# Antibody mutations against the Adar DRBM domain

The target is the DRBM domain of the double-stranded RNA-specific editase Adar from Drosophila melanogaster.

Target sequence: QPKNTVAMLNELRHGLIYKLESQTGPVHAPLFTISVEVDGQKYLGQGRSKKVARIEAAATALRSFIQ

Starting antibody Fv, with each chain numbered sequentially: VH: EVQLVESGGGLVQPGGSLRLSCAASGFTFSKYDMNWVRQAPGKGLEWVGEIESEADDSTTHYAESVKGRFTISRDDSKNSLYLQMNSLKTEDTAVYYCAREIDYAQDSSGEGFGLDPWGQGTTVTVSS VL: DIVMTQTPLSLSVTPGQPASISCKSSQSLLYDPNNYFLNWVLQKPGQSPQRLIYEGSNRVSGVPDRFSGSGSGTDFTLKISRVEAEDVGVYYCMQNRDHATFGQGTKLEIK

Computed backbone of the complex, before any changes:
């Protein structure tokens, strides 16, 4: 089974820190925005849970390694 | 070795209060969301609440059945998780477990998302 | 809350025979291709719960390969290819896309 996006990013860069930037939308359907900083660059991800938002932030960052 | 050890359970009358503790060791406690899960006698597992990591401002969330009566807190300097239970009811009778939430972004072990490990549990009995 | 529904609730198995447990969620647990917010947890008699399967199909380190998880979306299955005496206990499916919720549990017994 393929590794999830966060696992792939962690193999490329060690010690990454994810930060909750905002929580918007109604209480029963929140939208989370999380950032990860890689090599001095901030990448954002959004999701209906913090876990999904972190996965999306990692995906955005991983895309920068591919071009 | 990653360990969680609960304590503070006991017998209490309806309307009473009790404070549970969970001592953590073997990992960087402040990086993890922590959960309380309970199991009534002969019943299944029921989530009670959670407290998020320091990075997520230690925000708490509760099951509707305990909201307003239970308070979760943490002391990251002591690697300790707490559950303050007030206005206890007979239906709160259960074994209470603490459990570490695995978040792959914060844990390089590669074992996904879930609750691991669980403590051994501490028994709370609410009876007149 | 995401509702988790397990079947069967009780299972009695002759040693060496297979066992299969079904779990259905009220919402999709998918979070990236082929990975799910779905765990299987075993509670052996007199013990606390322990995690067996994560992401729907991945075994936790140290879990025997006779345990396998499968499924997608909202439908998940735990299989034990050859049940052994040490497998006795209550099996729970669990999701944590949001806060954790659990199936009712399936009690596995040896007959």

All structures and outcomes here are computed, and none has been confirmed by experiment.

## Trial 1

What happens when the starting design, the first reference, receives heavy E101A, A105D and F113E with light E55N?

Prediction: The variant underperforms in silico and is dropped. In the reference, heavy E101 forms a salt bridge with target K51, heavy A105 and F113 rest against target Y18, K51 and I55, and light E55 hydrogen-bonds to target N4. The variant cannot be placed reliably. Losing a charge pair and putting acids against nonpolar surfaces are plausible causes, but no mutation is isolated.

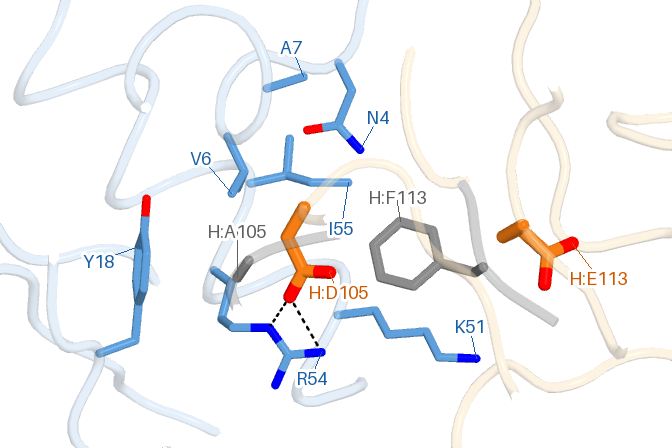
Heavy A105D and F113E, with old side chains gray and new ones orange, near target Y18, K51 and I55 in blue. Only one of the repeated predictions is pictured each time, with dashes for its possible hydrogen bonds; the text follows the consensus of the predictions, so the two can differ.

## Trial 2

How does heavy E52Q fare alongside light P33F, N35W and N96E?

Prediction: The modelled interface deteriorates, so the reference stands. Originally, heavy E52 pairs with target K50, light P33 grazes target P2, light N35 hydrogen-bonds to target Q1, and the light N96 backbone bonds to target K51. No dependable arrangement emerges afterward, so blaming the neutralized acid or the bulkier CDR-L1 remains conjecture.

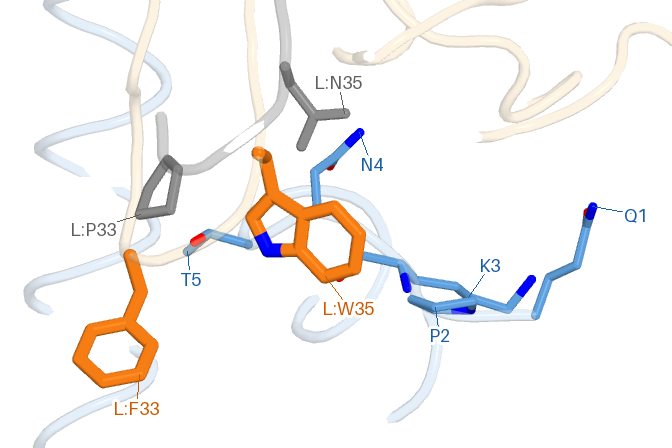
Light N35W and P33F beside target Q1 through T5.

## Trial 3

What does heavy A105F do in CDR-H3?

Prediction: It outperforms the reference in silico and replaces it. Alanine reaches only target Y18, whereas phenylalanine also lies against target V6, R54 and I55. Light F37 gains contact with target I55 too. The ring probably covers a largely nonpolar patch well enough to outweigh the lost salt bridge between heavy D103 and target R54.

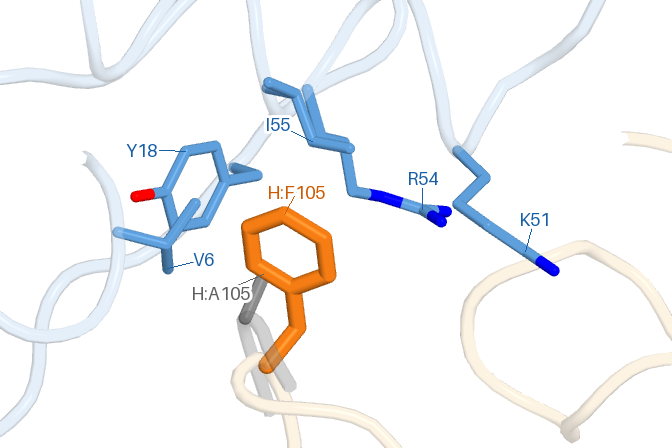
Heavy A105F among target V6, Y18, R54 and I55.

## Trial 4

What follows from light F37L in CDR-L1?

Prediction: The modelled interface is essentially unchanged, and F37 stays. Leucine keeps contact with target K51 but loses I55. Elsewhere, heavy D56 gains a salt bridge to target K50, while light D32 loses a hydrogen bond to target T5. A smaller hydrophobic side chain appears adequate here.

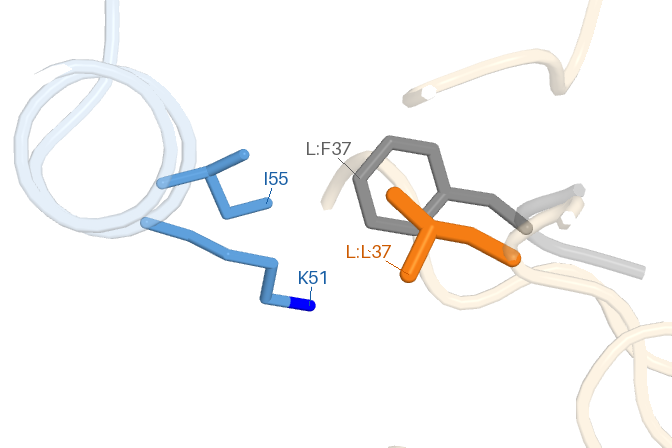
Light F37L next to target K51 and I55.

## Trial 5

How do heavy D56Y and Y104L combine with light N96Q and D98Q?

Prediction: Together they slightly underperform in silico and are set aside. Heavy Y56 exchanges a salt bridge with target R54 for hydrogen bonds to R54 and the Y18 backbone, plus packing against L20 and R54. Heavy L104 retains target V6 and N10 but loses N4. Light Q96 leans on target K51 without the former backbone hydrogen bond, and light position 98 remains peripheral. The new contacts may not repay the lost polar ones, though the individual effects cannot be separated.

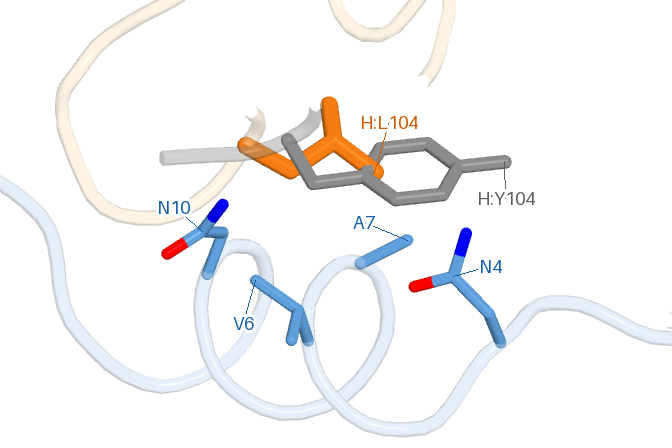
Heavy Y104L with target N4, V6, A7 and N10.

## Trial 6

What results from heavy F105Y with light D32Y, N35Y and F37A?

Prediction: The combination underperforms in silico, leaving the reference in place. It alters heavy F105 on the nonpolar patch, light D32 and N35 against target N4, and light F37 against target K51 and I55. It also removes the aspartate that hydrogen-bonds to target T5. The resulting placement is too uncertain to reveal new contacts, but crowding near N4 and lost hydrophobic coverage could contribute.

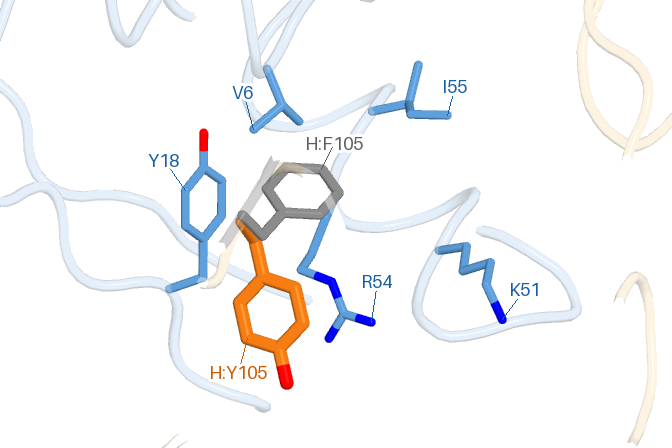
Heavy F105Y near target V6, Y18, R54 and I55.

## Trial 7

Where does heavy F105A lead when joined by light N34D, N35G and R97L?

Prediction: The variant roughly matches the reference in silico and is not adopted. Heavy A105 retreats to target Y18, and light G35 loses target N4. Meanwhile, light D34 meets target P2, and light L97 contacts target R48 and forms a backbone hydrogen bond with S49. Heavy D56 switches its salt bridge from target R54 to K50. Since phenylalanine helped on its own earlier, these gains may offset its removal.

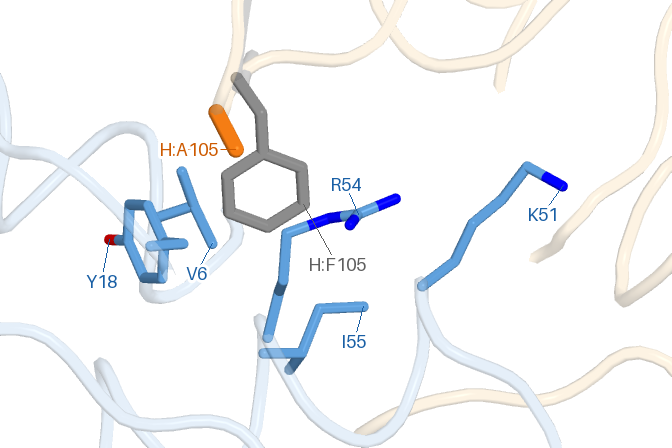
Heavy F105A beside target V6, Y18, R54 and I55.

## Trial 8

What is the effect of light N34L in CDR-L1?

Prediction: The modelled interface holds level, and N34 is retained. Asparagine has no persistent partner in the reference, while leucine touches target P2. Light D32 also gives up a hydrogen bond to target T5. Extra contact with the target's terminal loop seems to offer little here.

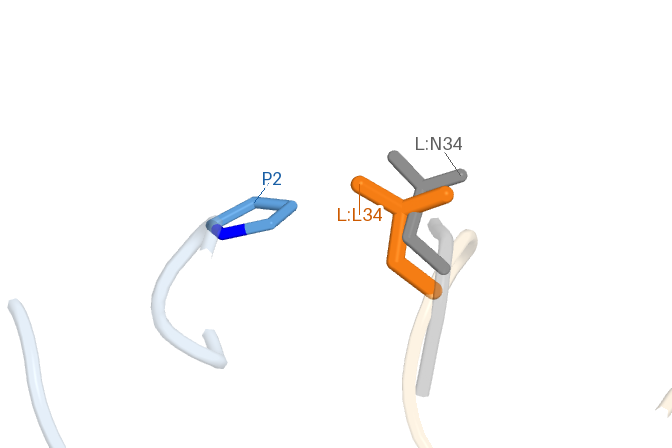
Light N34L alongside target P2.

## Trial 9

How does the design respond to light Y31F, also in CDR-L1?

Prediction: The modelled interface improves greatly, making this the new reference. Both rings sit against target N4 and I55, so the local contacts do not explain the size of the gain. Elsewhere, heavy D56 adds a salt bridge to target K50, heavy S108 meets target N10, and light S57 hydrogen-bonds to target Q1, although similar additions accompanied neutral trials. One possibility is that removing the hydroxyl avoids burying a polar group without a partner.

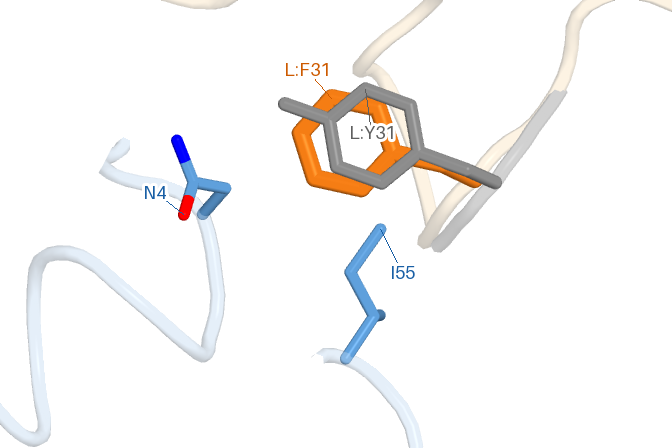
Light Y31F against target N4 and I55.

## Trial 10

What does light F37W bring?

Prediction: It underperforms in silico, and phenylalanine is kept. Tryptophan contacts the same target residues, K51 and I55, but heavy F113 loses its contact with K51. Light N58 gains a hydrogen bond to target Q1. Given that leucine was tolerated earlier, the larger ring may crowd a surface shared by both antibody chains.

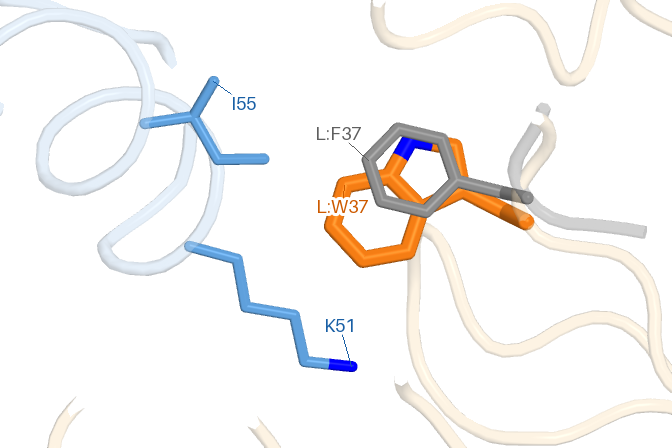
Light F37W near target K51 and I55.

## Trial 11

What comes of heavy D33Y and S108P with light L30R and R97Q?

Prediction: The set slightly outperforms the reference in silico and is carried forward. Heavy Y33 newly brushes target K50 and R54, while heavy P108 preserves serine's contact with target N10. Light position 30 still lacks a steady partner, and light Q97 remains marginal near target K51. These contacts do not clearly explain the gain. Proline might stiffen CDR-H3, but no single mutation can be credited.

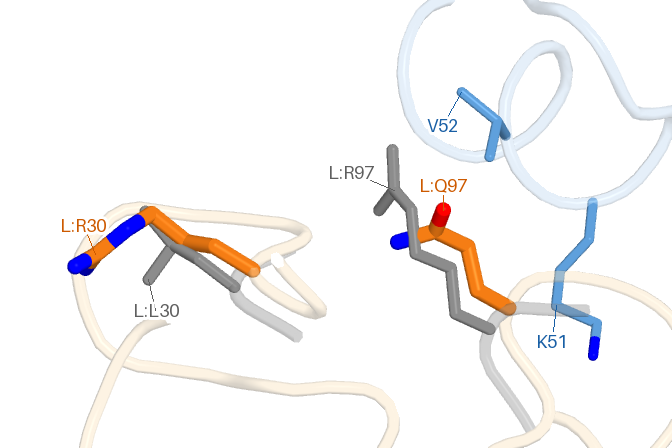
Light R97Q and L30R with target K51 and V52.

## Trial 12

How do heavy I102L and Q106V perform with light N34G and A100P?

Prediction: They make little difference in silico, and the reference remains. Of these positions, only light N34 steadily touches the target, at P2, and glycine gives that up. Heavy Y104 also loses its backbone hydrogen bond to target N10. The mutations probably matter little because they lie outside the interface core.

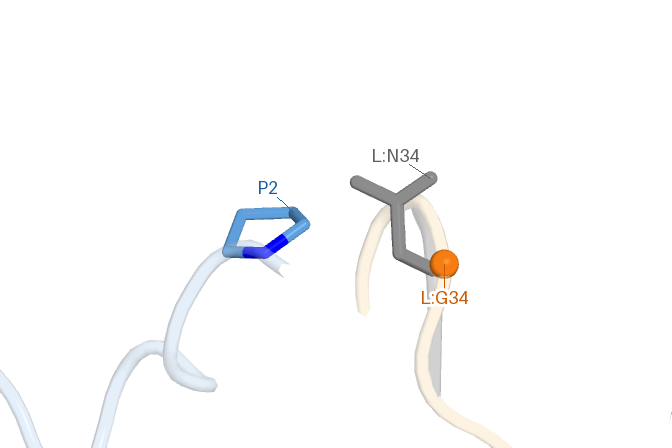
Light N34G beside target P2.

## Trial 13

What happens with light E55A in CDR-L2?

Prediction: The modelled interface neither improves nor deteriorates appreciably, so E55 stays. Alanine loses the hydrogen bond to target N4, and heavy Y104 loses its bonds to target N4 and N10. Heavy P108, however, gains a backbone hydrogen bond with target N4 and contact with V6 and A7, which may compensate.

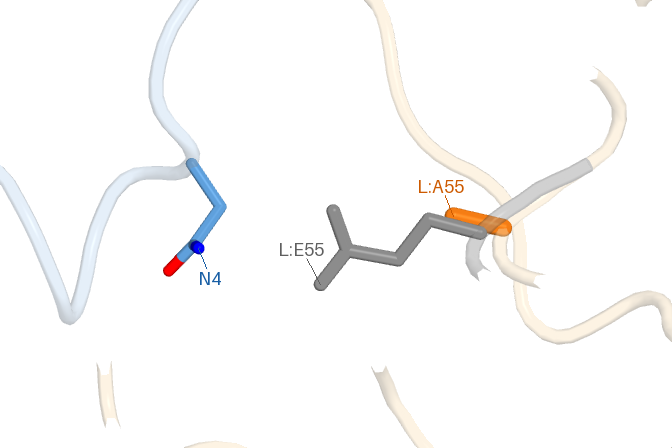
Light E55A near target N4.

## Trial 14

What does heavy Q106V do alone?

Prediction: It performs on a par with the reference in silico and is not kept. Neither side chain at this CDR-H3 position consistently reaches the target. Light N34, N35 and S57 gain hydrogen bonds to target Q1 while heavy Y104 loses its bond to target N10, with no evident net benefit.

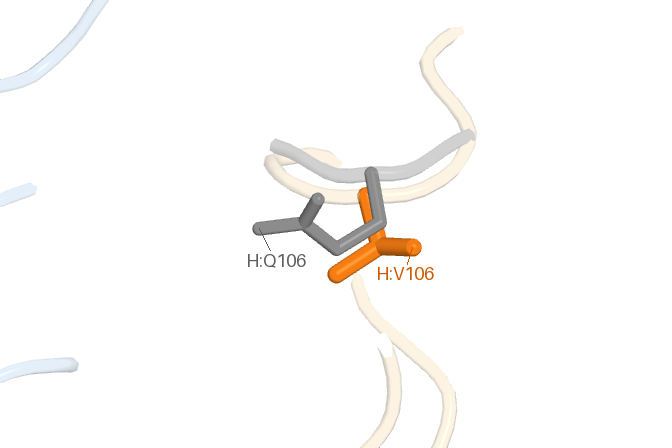
Heavy Q106V, with no target residue close enough to be drawn.

## What does this target want from a binder?

The best design comes from trial 11 and carries heavy D33Y, A105F and S108P with light L30R, Y31F and R97Q. It far outperforms the starting design in silico, with moderate confidence in its predicted interface.

Final sequence: VH: EVQLVESGGGLVQPGGSLRLSCAASGFTFSKYYMNWVRQAPGKGLEWVGEIESEADDSTTHYAESVKGRFTISRDDSKNSLYLQMNSLKTEDTAVYYCAREIDYFQDPSGEGFGLDPWGQGTTVTVSS VL: DIVMTQTPLSLSVTPGQPASISCKSSQSLRFDPNNYFLNWVLQKPGQSPQRLIYEGSNRVSGVPDRFSGSGSGTDFTLKISRVEAEDVGVYYCMQNQDHATFGQGTKLEIK

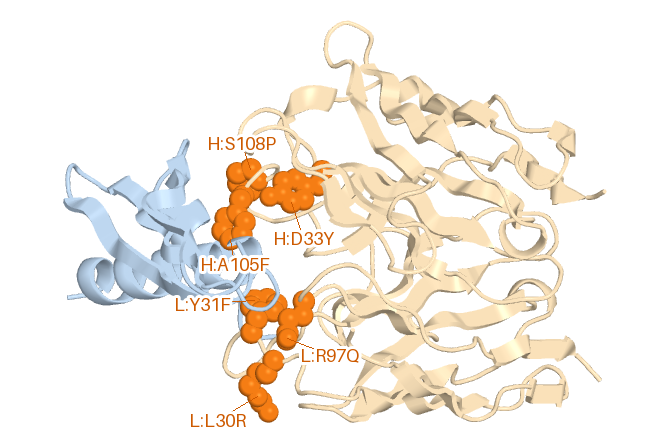
The whole final complex, with the target pale blue, the binder pale orange and side chains that differ from the start as orange spheres.

The predictions favor a hydrophobic center, with heavy F105 over target V6, Y18, R54 and I55, light F31 against target N4 and I55, and heavy F113 and light F37 on target K51 and I55. Phenylalanine has the clearest support at light 31, followed by heavy 105. Light 37 accepts phenylalanine or leucine.

Around that center, the favored design pairs acidic heavy E52, D56 and E101 with target K50, R54 and K51, respectively. Hydrogen bonds link heavy Y104 to target N4 and N10, light D32 to target T5, and the light N96 backbone to target K51. These positions and heavy F113 were mutated only in groups, so their individual importance is inferred.

The predictions argue against tryptophan at light 37, tyrosine at light 31, and combinations that remove salt bridges while charging the hydrophobic center or adding bulk to CDR-L1. They are largely indifferent to the substitutions tried at light 34, light 55 and heavy 106.